# Reading a Binding Surface: A Nanobody on an Amidohydrolase-Family Protein

Let's begin with the surface the binder covers. It is made of a strand, the loop that follows it, and one face of a helix. Lysines are scattered across it, so much of it is positively charged, but there is also a greasy spot where an aromatic ring on the helix sits near a proline in the loop. A binder here has to satisfy both characters.

The target is a nicotinamide-nucleotide amidohydrolase family protein from Eubacteriales, and the sequence shown may be one domain of it. The binder is a nanobody. Every structure and every binding outcome in this talk is a computed estimate, and none has been tested at the bench.

Target sequence: MINVDIVKKLIDKKIRITTMESCTGGFLISSITDVEGASNITDGGFVTYSNKQKIAMGVSEETIKTYGVYSSETAAKMAEVCKIKMGSNIGIGVTGTLSNVDINNKDSVQGEVYFSIKYDEKPIVSKKINVPIDTRHEQKKFIVNSILKELDKLL

Starting nanobody: QVQLQESGGGLVQAGGSLRLSCAASGSLSNLDQIGWYRQAPGKQRELVAHSIDDDLTAYADSVKGRFTISRDNAKNTVYLQMNSLKPEDTAVYYCNAEEWTPAGTPYDYWGQGTQVTVSS

The two are predicted to dock like this:
């Protein structure tokens, strides 16, 4: 399982990780903490389910206004903010939409999810993934596994 | 630069099967995200099958258990096996590939589309 392999690597290398999640609702940090020994490599993560909460946690309001909350730039700020707040080596930010397209909500693109990984002083890694229409649980599973696969390439 | 060309569309009876192919041309590339989309008349384009890094797949709930995405990297070809076809699967099917860099700016490639028509 990818989460088991990732946590073992983090423990062995003494690398600490934290997350700031929106659309995944805590599923990313939950997948990490499912692994025995995860307390050695994380103090937890943040769930910033609203624009207000992202701003309160330190995501630049200007970034959200300029690029939108569902953007690589916002995911990057989420990664940077959580890393700084927890003093971690790795911060991961994830934001996007999982709902079906609502013709009355023109600000979202259904199934577009952005995530960013900031690891120490290395260049930030940012990616957009497309998520098919499915139950929210299956969508969250796919997003989390996609993030963990990208993280694995950095370790 | 990648060019994508779909084939294998056509007319099929409900309950039948089709296999779509998407051949990539140009230089061999590290195609990161590959997917099949469809668009029926008057509807928005929908992602129906997605593959990341050859081994992580996802399907729209409407096609789960009936459609299978696969790829043959040696042939630079992506397939969509479509079984138990229904009239509501009638659409133009598009192959899409995204080539990613660490900077997060993807190159996005689309085929011209192939018509699939499922008659009752």

Residues are numbered sequentially along each chain as shown, not by an antibody scheme.

On the target, the strand runs through Lys127, Lys128 and Asn130, the loop holds Pro132 and Asp134, and the helix offers Phe142, Lys149 and Lys153. On the binder, the first two CDR loops and nearby framework cover most of this, while the third CDR reaches the strand lysines. We try one replacement at a time, always on the best design so far.

## 1. Trial 1: p.Asp32Ala

Asp32 of the binder sits in CDR1 and forms a salt bridge with the target's Lys127. The replacement cuts the side chain back to a single methyl group.

Predicted affinity for the p.Asp32Ala variant goes down, and by a wide margin. The model no longer places the binder convincingly, so there are no new contacts to read. A likely reason is that alanine has no charge to pair with the lysine and little surface to offer instead. The starting design remains the best so far.

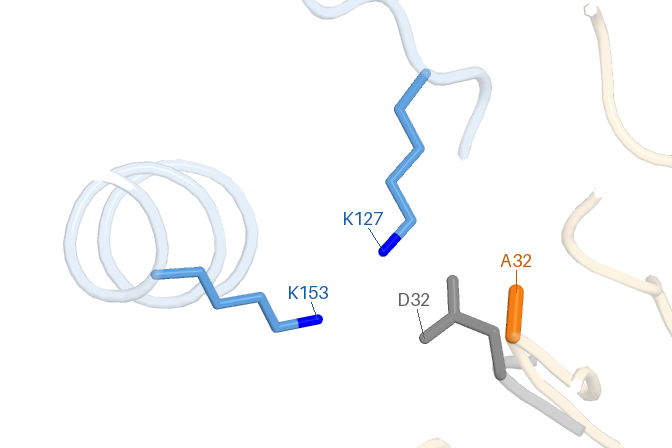
Close-up of p.Asp32Ala laid onto the earlier design's pose, with the old side chain in gray, the new one in orange, and target residues Lys127 and Lys153 in blue. Dashes in these pictures mark polar contacts in a single prediction; the text follows the consensus of the predictions, so the two can differ.

## 2. Trial 2: p.Glu98Met

We move to CDR3. Glu98 forms a salt bridge with the target's Lys128 and a hydrogen bond to Asn130. Methionine is of similar length but carries no charge.

If p.Glu98Met is made, the binder is predicted to bind the target better. Met98 now lies against Lys128, and elsewhere the binder's Asp32 comes close to the target's Glu150, a pairing of like charges. Methionine may be using the greasy stretch of the lysine side chain, but the contacts alone don't show why that should beat a salt bridge. Met98 is carried forward.

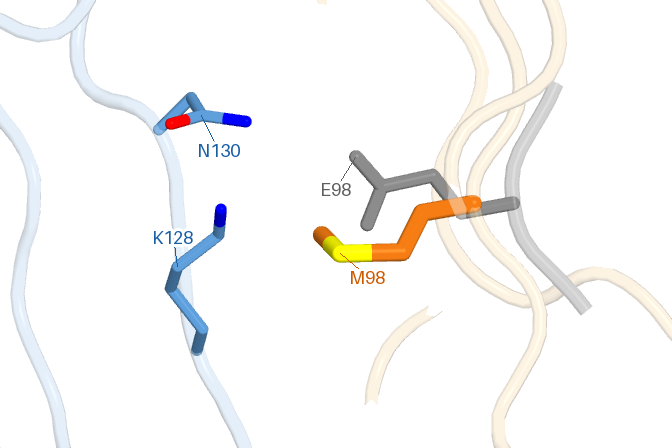
Close-up of p.Glu98Met, with target residues Lys128 and Asn130.

## 3. Trial 3: p.Gln33Glu

Gln33, in CDR1, uses its side chain to hydrogen-bond to the backbone of the target's Lys128, and it also rests on Ile129. Glutamate is almost the same size, but negatively charged.

p.Gln33Glu is predicted to be a loss for binding, and a large one. Once again the model gives no pose we can trust. Because size hardly changes, the swap of a neutral amide for a charged acid is the probable cause, even with lysines in the neighborhood. Gln33 stays.

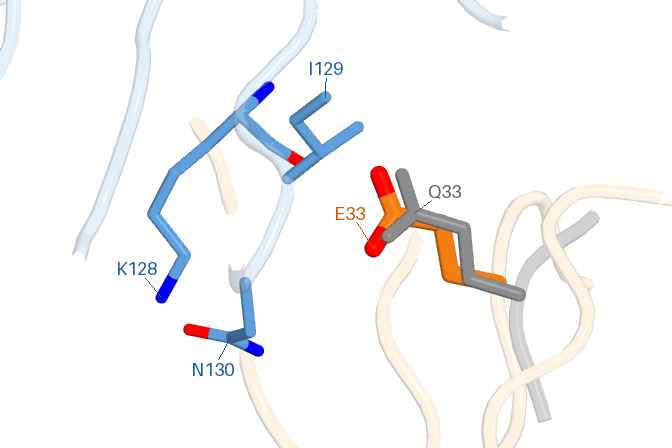
Close-up of p.Gln33Glu, with target residues Lys128, Ile129 and Asn130.

## 4. Trial 4: p.Leu56Tyr

Leu56, in CDR2, sits on the target's helix, touching Phe142, Asn145, Ser146 and Lys149. Tyrosine brings an aromatic ring and a hydroxyl group.

In this model, p.Leu56Tyr appears to leave the binder far worse at binding the target. No reliable placement comes back, so the new contacts are unknown. My inference is that the bulkier side chain does not fit where leucine did. Leu56 stays.

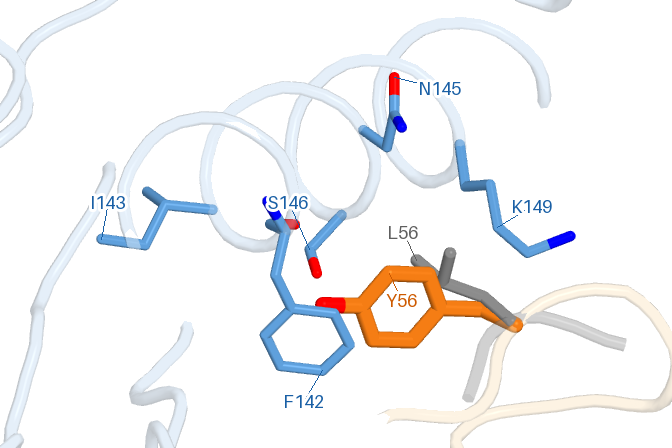
Close-up of p.Leu56Tyr laid onto the earlier design's pose, with target residues Phe142, Ile143, Asn145, Ser146 and Lys149.

## 5. Trial 5: p.Asp32Thr

Back to CDR1. In the best design so far, Asp32 pairs with the target's Lys127 but also sits near the like-charged Glu150. Threonine is uncharged, and it keeps a small polar group.

Predicted affinity for the p.Asp32Thr variant goes down sharply. This time there is a pose to inspect: Thr32 touches Lys127 without a salt bridge. Gln33 gains a hydrogen bond to the backbone of Asn130, while the binder's Asp53 loses its salt bridge with Lys149. Losing the charge, with only a small side chain in return, plausibly explains the drop. Asp32 stays.

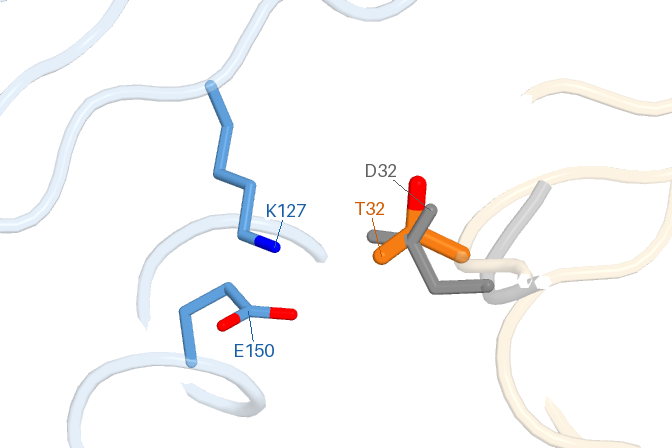
Close-up of p.Asp32Thr, with target residues Lys127 and Glu150.

## 6. Trial 6: p.Asp32Trp

This trial has the same position and the same starting contacts: the salt bridge with Lys127 and the uneasy closeness to Glu150. Now the replacement is the largest side chain available, aromatic and uncharged.

If p.Asp32Trp is made, the binder is expected to bind the target about equally well. Trp32 spreads over Phe115, Lys127 and Glu150 of the target, and its side chain hydrogen-bonds to the backbone of Lys128. Binder residue Pro106 gains contact with Lys128 as Trp100 loses it; Asp53 gives up its salt bridge with Lys149 and ends up near Glu150. The broad new contact probably makes up for the missing charge. With no clear gain, Asp32 is kept.

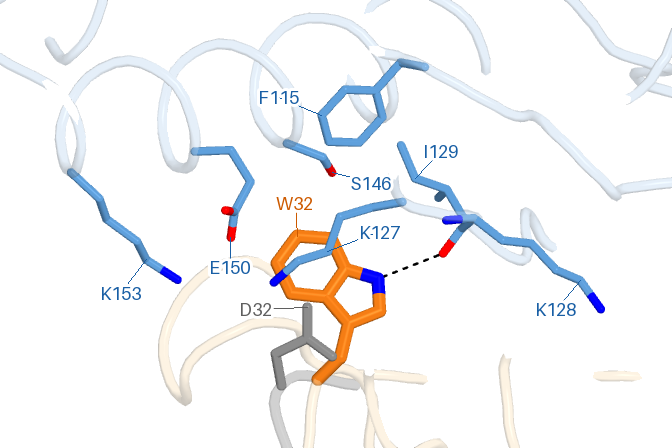
Close-up of p.Asp32Trp, with target residues Phe115, Lys127, Lys128, Ile129, Ser146, Glu150 and Lys153.

## 7. Trial 7: p.Trp100Met

Trp100, in CDR3, lies across Ser126, Lys127 and Lys128 of the target's strand. Methionine is slimmer and more flexible, though still nonpolar.

p.Trp100Met is predicted to be a gain for binding. Met100 keeps its contact with Lys127, and Pro106 of the binder now touches Lys128. Since the new side chain itself reaches less of the target than the old one, the contacts don't really explain the improvement. Met100 joins Met98 in the best design so far.

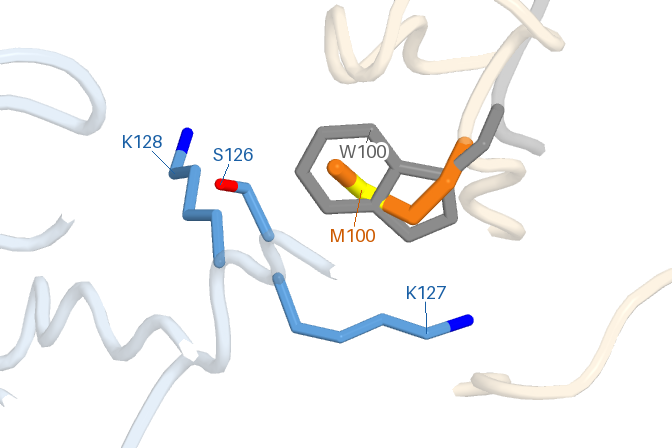
Close-up of p.Trp100Met, with target residues Ser126, Lys127 and Lys128.

## 8. Trial 8: p.His50Thr

His50 is in CDR2, resting on the target's Asn130 and Phe142. Threonine is smaller and has no ring.

In this model, p.His50Thr appears to leave the binder much better at binding the target. Thr50 sits against Pro132 and Phe142. Around it, Gln33 moves onto Asn130, giving up its hydrogen bond to the backbone of Lys128 and its contact with Ile129, and the binder's Asp108 loses a salt bridge with Lys128. A smaller residue may let the surfaces settle together more comfortably, but the contact changes are mixed and don't account for the size of the gain. Thr50 is carried forward.

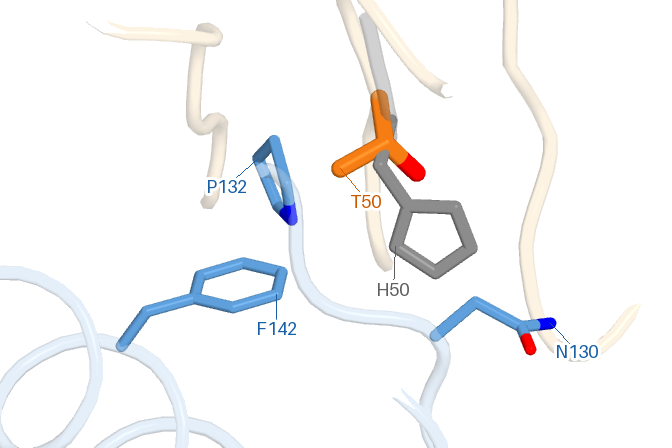
Close-up of p.His50Thr, with target residues Asn130, Pro132 and Phe142.

## 9. Trial 9: p.Gly104Pro

Gly104, in CDR3, only grazes the target's Ser72. Proline adds a rigid, nonpolar ring.

Predicted affinity for the p.Gly104Pro variant stays about the same. Pro104 settles against Ser126, a modest contact that seems to add little. Gly104 stays.

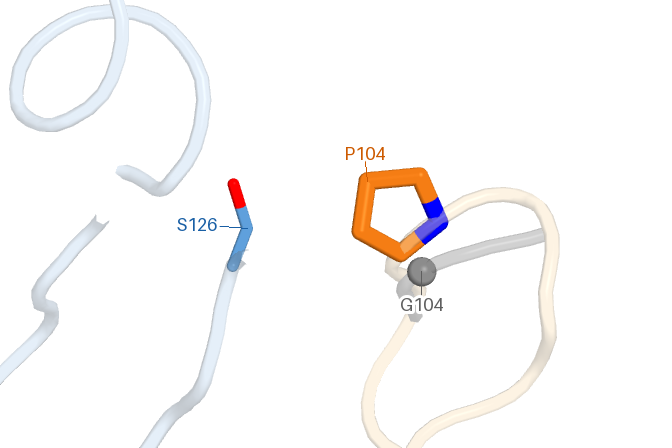
Close-up of p.Gly104Pro, with target residue Ser126.

## 10. Trial 10: p.Thr50Ala

We return to position 50, where Thr50 touches Pro132 and Phe142. Alanine is smaller still and drops the hydroxyl.

If p.Thr50Ala is made, the binder is predicted to bind the target about equally well. Ala50 keeps Pro132 but not Phe142, and the binder's Asp55 loses its salt bridge with Lys149. The hydroxyl, it seems, is not essential here. Thr50 stays.

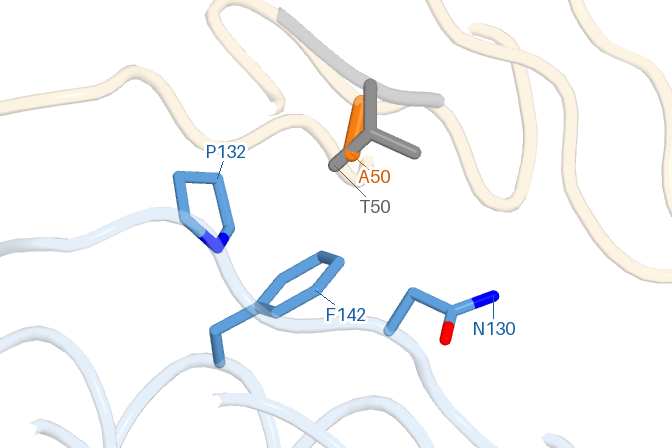
Close-up of p.Thr50Ala, with target residues Asn130, Pro132 and Phe142.

## 11. Trial 11: p.Thr57Ile

Thr57, in CDR2, has only a glancing contact with the target's Phe142. Isoleucine is greasier and a little larger.

p.Thr57Ile is predicted to be close to binding-neutral. Ile57 has the same faint contact with Phe142, so its extra nonpolar surface probably finds nothing to press against. Thr57 stays.

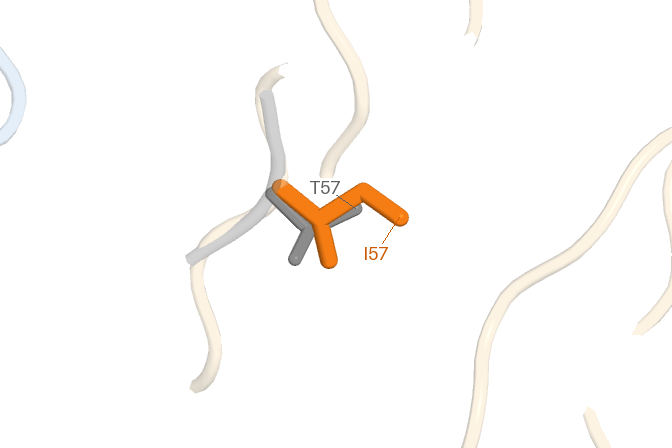
Close-up of p.Thr57Ile, where no target residue is close enough to be drawn.

## 12. Trial 12: p.Thr57Asp

The same threonine, at the same distance from Phe142, is now exchanged for a negatively charged residue.

In this model, p.Thr57Asp appears to leave the binder no better or worse, to any clear degree, at binding the target. Asp57 still only skims Phe142 and finds no lysine to pair with, which likely explains why the charge matters so little. Thr57 stays.

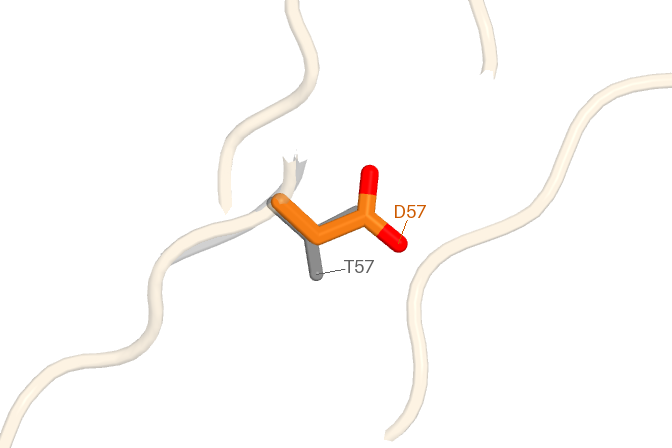
Close-up of p.Thr57Asp, where no target residue is close enough to be drawn.

## 13. Trial 13: p.Leu56Ile

Leu56 still covers Phe142, Asn145, Ser146 and Lys149 on the helix. Isoleucine has the same size and greasiness, with its branch in a different place.

Predicted affinity for the p.Leu56Ile variant stays about the same. Ile56 holds on to Phe142, Asn145 and Lys149 and lets go of Ser146. Similar bulk and polarity probably make the two interchangeable. Leu56 stays.

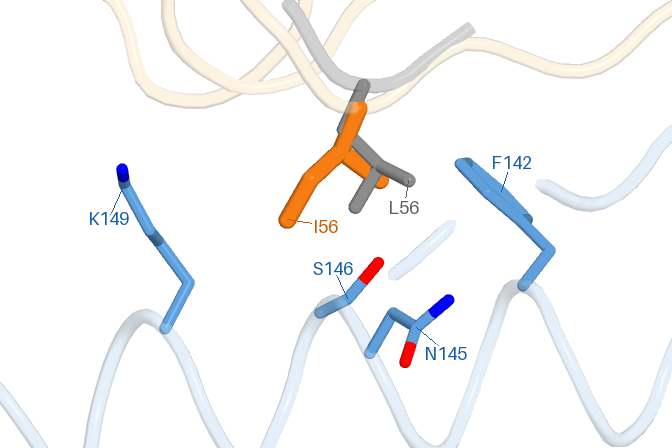
Close-up of p.Leu56Ile, with target residues Phe142, Asn145, Ser146 and Lys149.

## 14. Trial 14: p.Asp53Glu

Asp53, in CDR2, touches the target's Lys149 and forms a salt bridge with it. Glutamate carries the same charge on a longer arm.

If p.Asp53Glu is made, the binder is expected to bind the target about equally well. Glu53 keeps Lys149 and adds a salt bridge with Lys153. That extra pairing brings no clear benefit, perhaps because the charge was already well used. Asp53 stays.

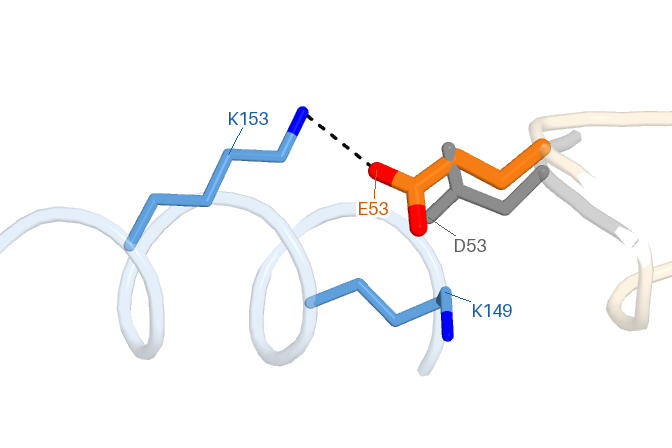
Close-up of p.Asp53Glu, with target residues Lys149 and Lys153.

## 15. Trial 15: p.Tyr59Arg

Tyr59, at the end of CDR2, lightly brushes Pro132, Ile133 and Asp134 in the target's loop. Arginine replaces the ring with a long, positively charged chain.

p.Tyr59Arg is predicted to be roughly binding-neutral. Arg59 brushes the same loop residues and forms no salt bridge with Asp134. Gln33 regains contact with Ile129, while Asp55 loses its salt bridge with Lys149. The new charge apparently goes unused. Tyr59 stays.

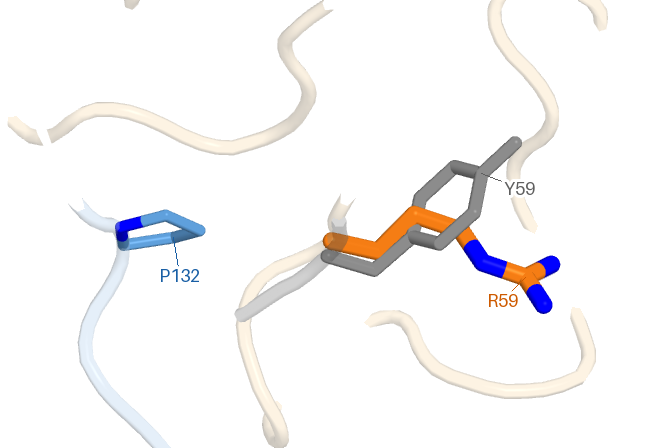
Close-up of p.Tyr59Arg, with target residue Pro132.

## The design we end with

The overall best is the starting nanobody with p.His50Thr/p.Glu98Met/p.Trp100Met, predicted to bind far better than the start.

Final nanobody: QVQLQESGGGLVQAGGSLRLSCAASGSLSNLDQIGWYRQAPGKQRELVATSIDDDLTAYADSVKGRFTISRDNAKNTVYLQMNSLKPEDTAVYYCNAMEMTPAGTPYDYWGQGTQVTVSS

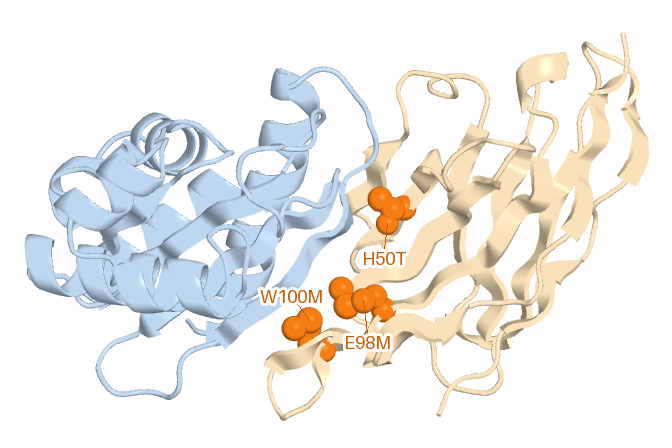
The whole final complex, with the target in pale blue, the binder in pale orange, and the side chains that differ from the start as orange spheres.

## What this target wants from a binder

At position 32, facing Lys127, the predictions favor either a negative charge or a broad aromatic surface: aspartate and tryptophan come out about level, while alanine and threonine fall far behind. At position 33, they favor a neutral glutamine that can hydrogen-bond to the strand's backbone, and they warn against glutamate.

Over the helix, position 56 wants a mid-sized greasy residue. Leucine and isoleucine both serve; tyrosine does not. At position 50, near Pro132 and Phe142, small residues are favored: threonine improves on histidine, and alanine roughly matches threonine. Position 53 accepts either acid opposite Lys149, though no uncharged residue was tried there.

In CDR3, methionine is favored at 98 over glutamate and at 100 over tryptophan, both against the strand lysines. So a lysine on the target does not always call for an acid on the binder. Why methionine does so well remains open.

Positions 57, 59 and 104 lie at the margins, and the changes tried there make little predicted difference. Leu47, Ile52, Ala58, Asp61 and Lys64 also touch the target in the final model, but they were never varied, so their importance is unknown.

What to avoid, then, is stripping position 32 down to something small and uncharged, putting a charge at 33, or crowding the helix at 56. Extra contacts at the rim, on this evidence, are a poor substitute for getting those central positions to suit their neighbors.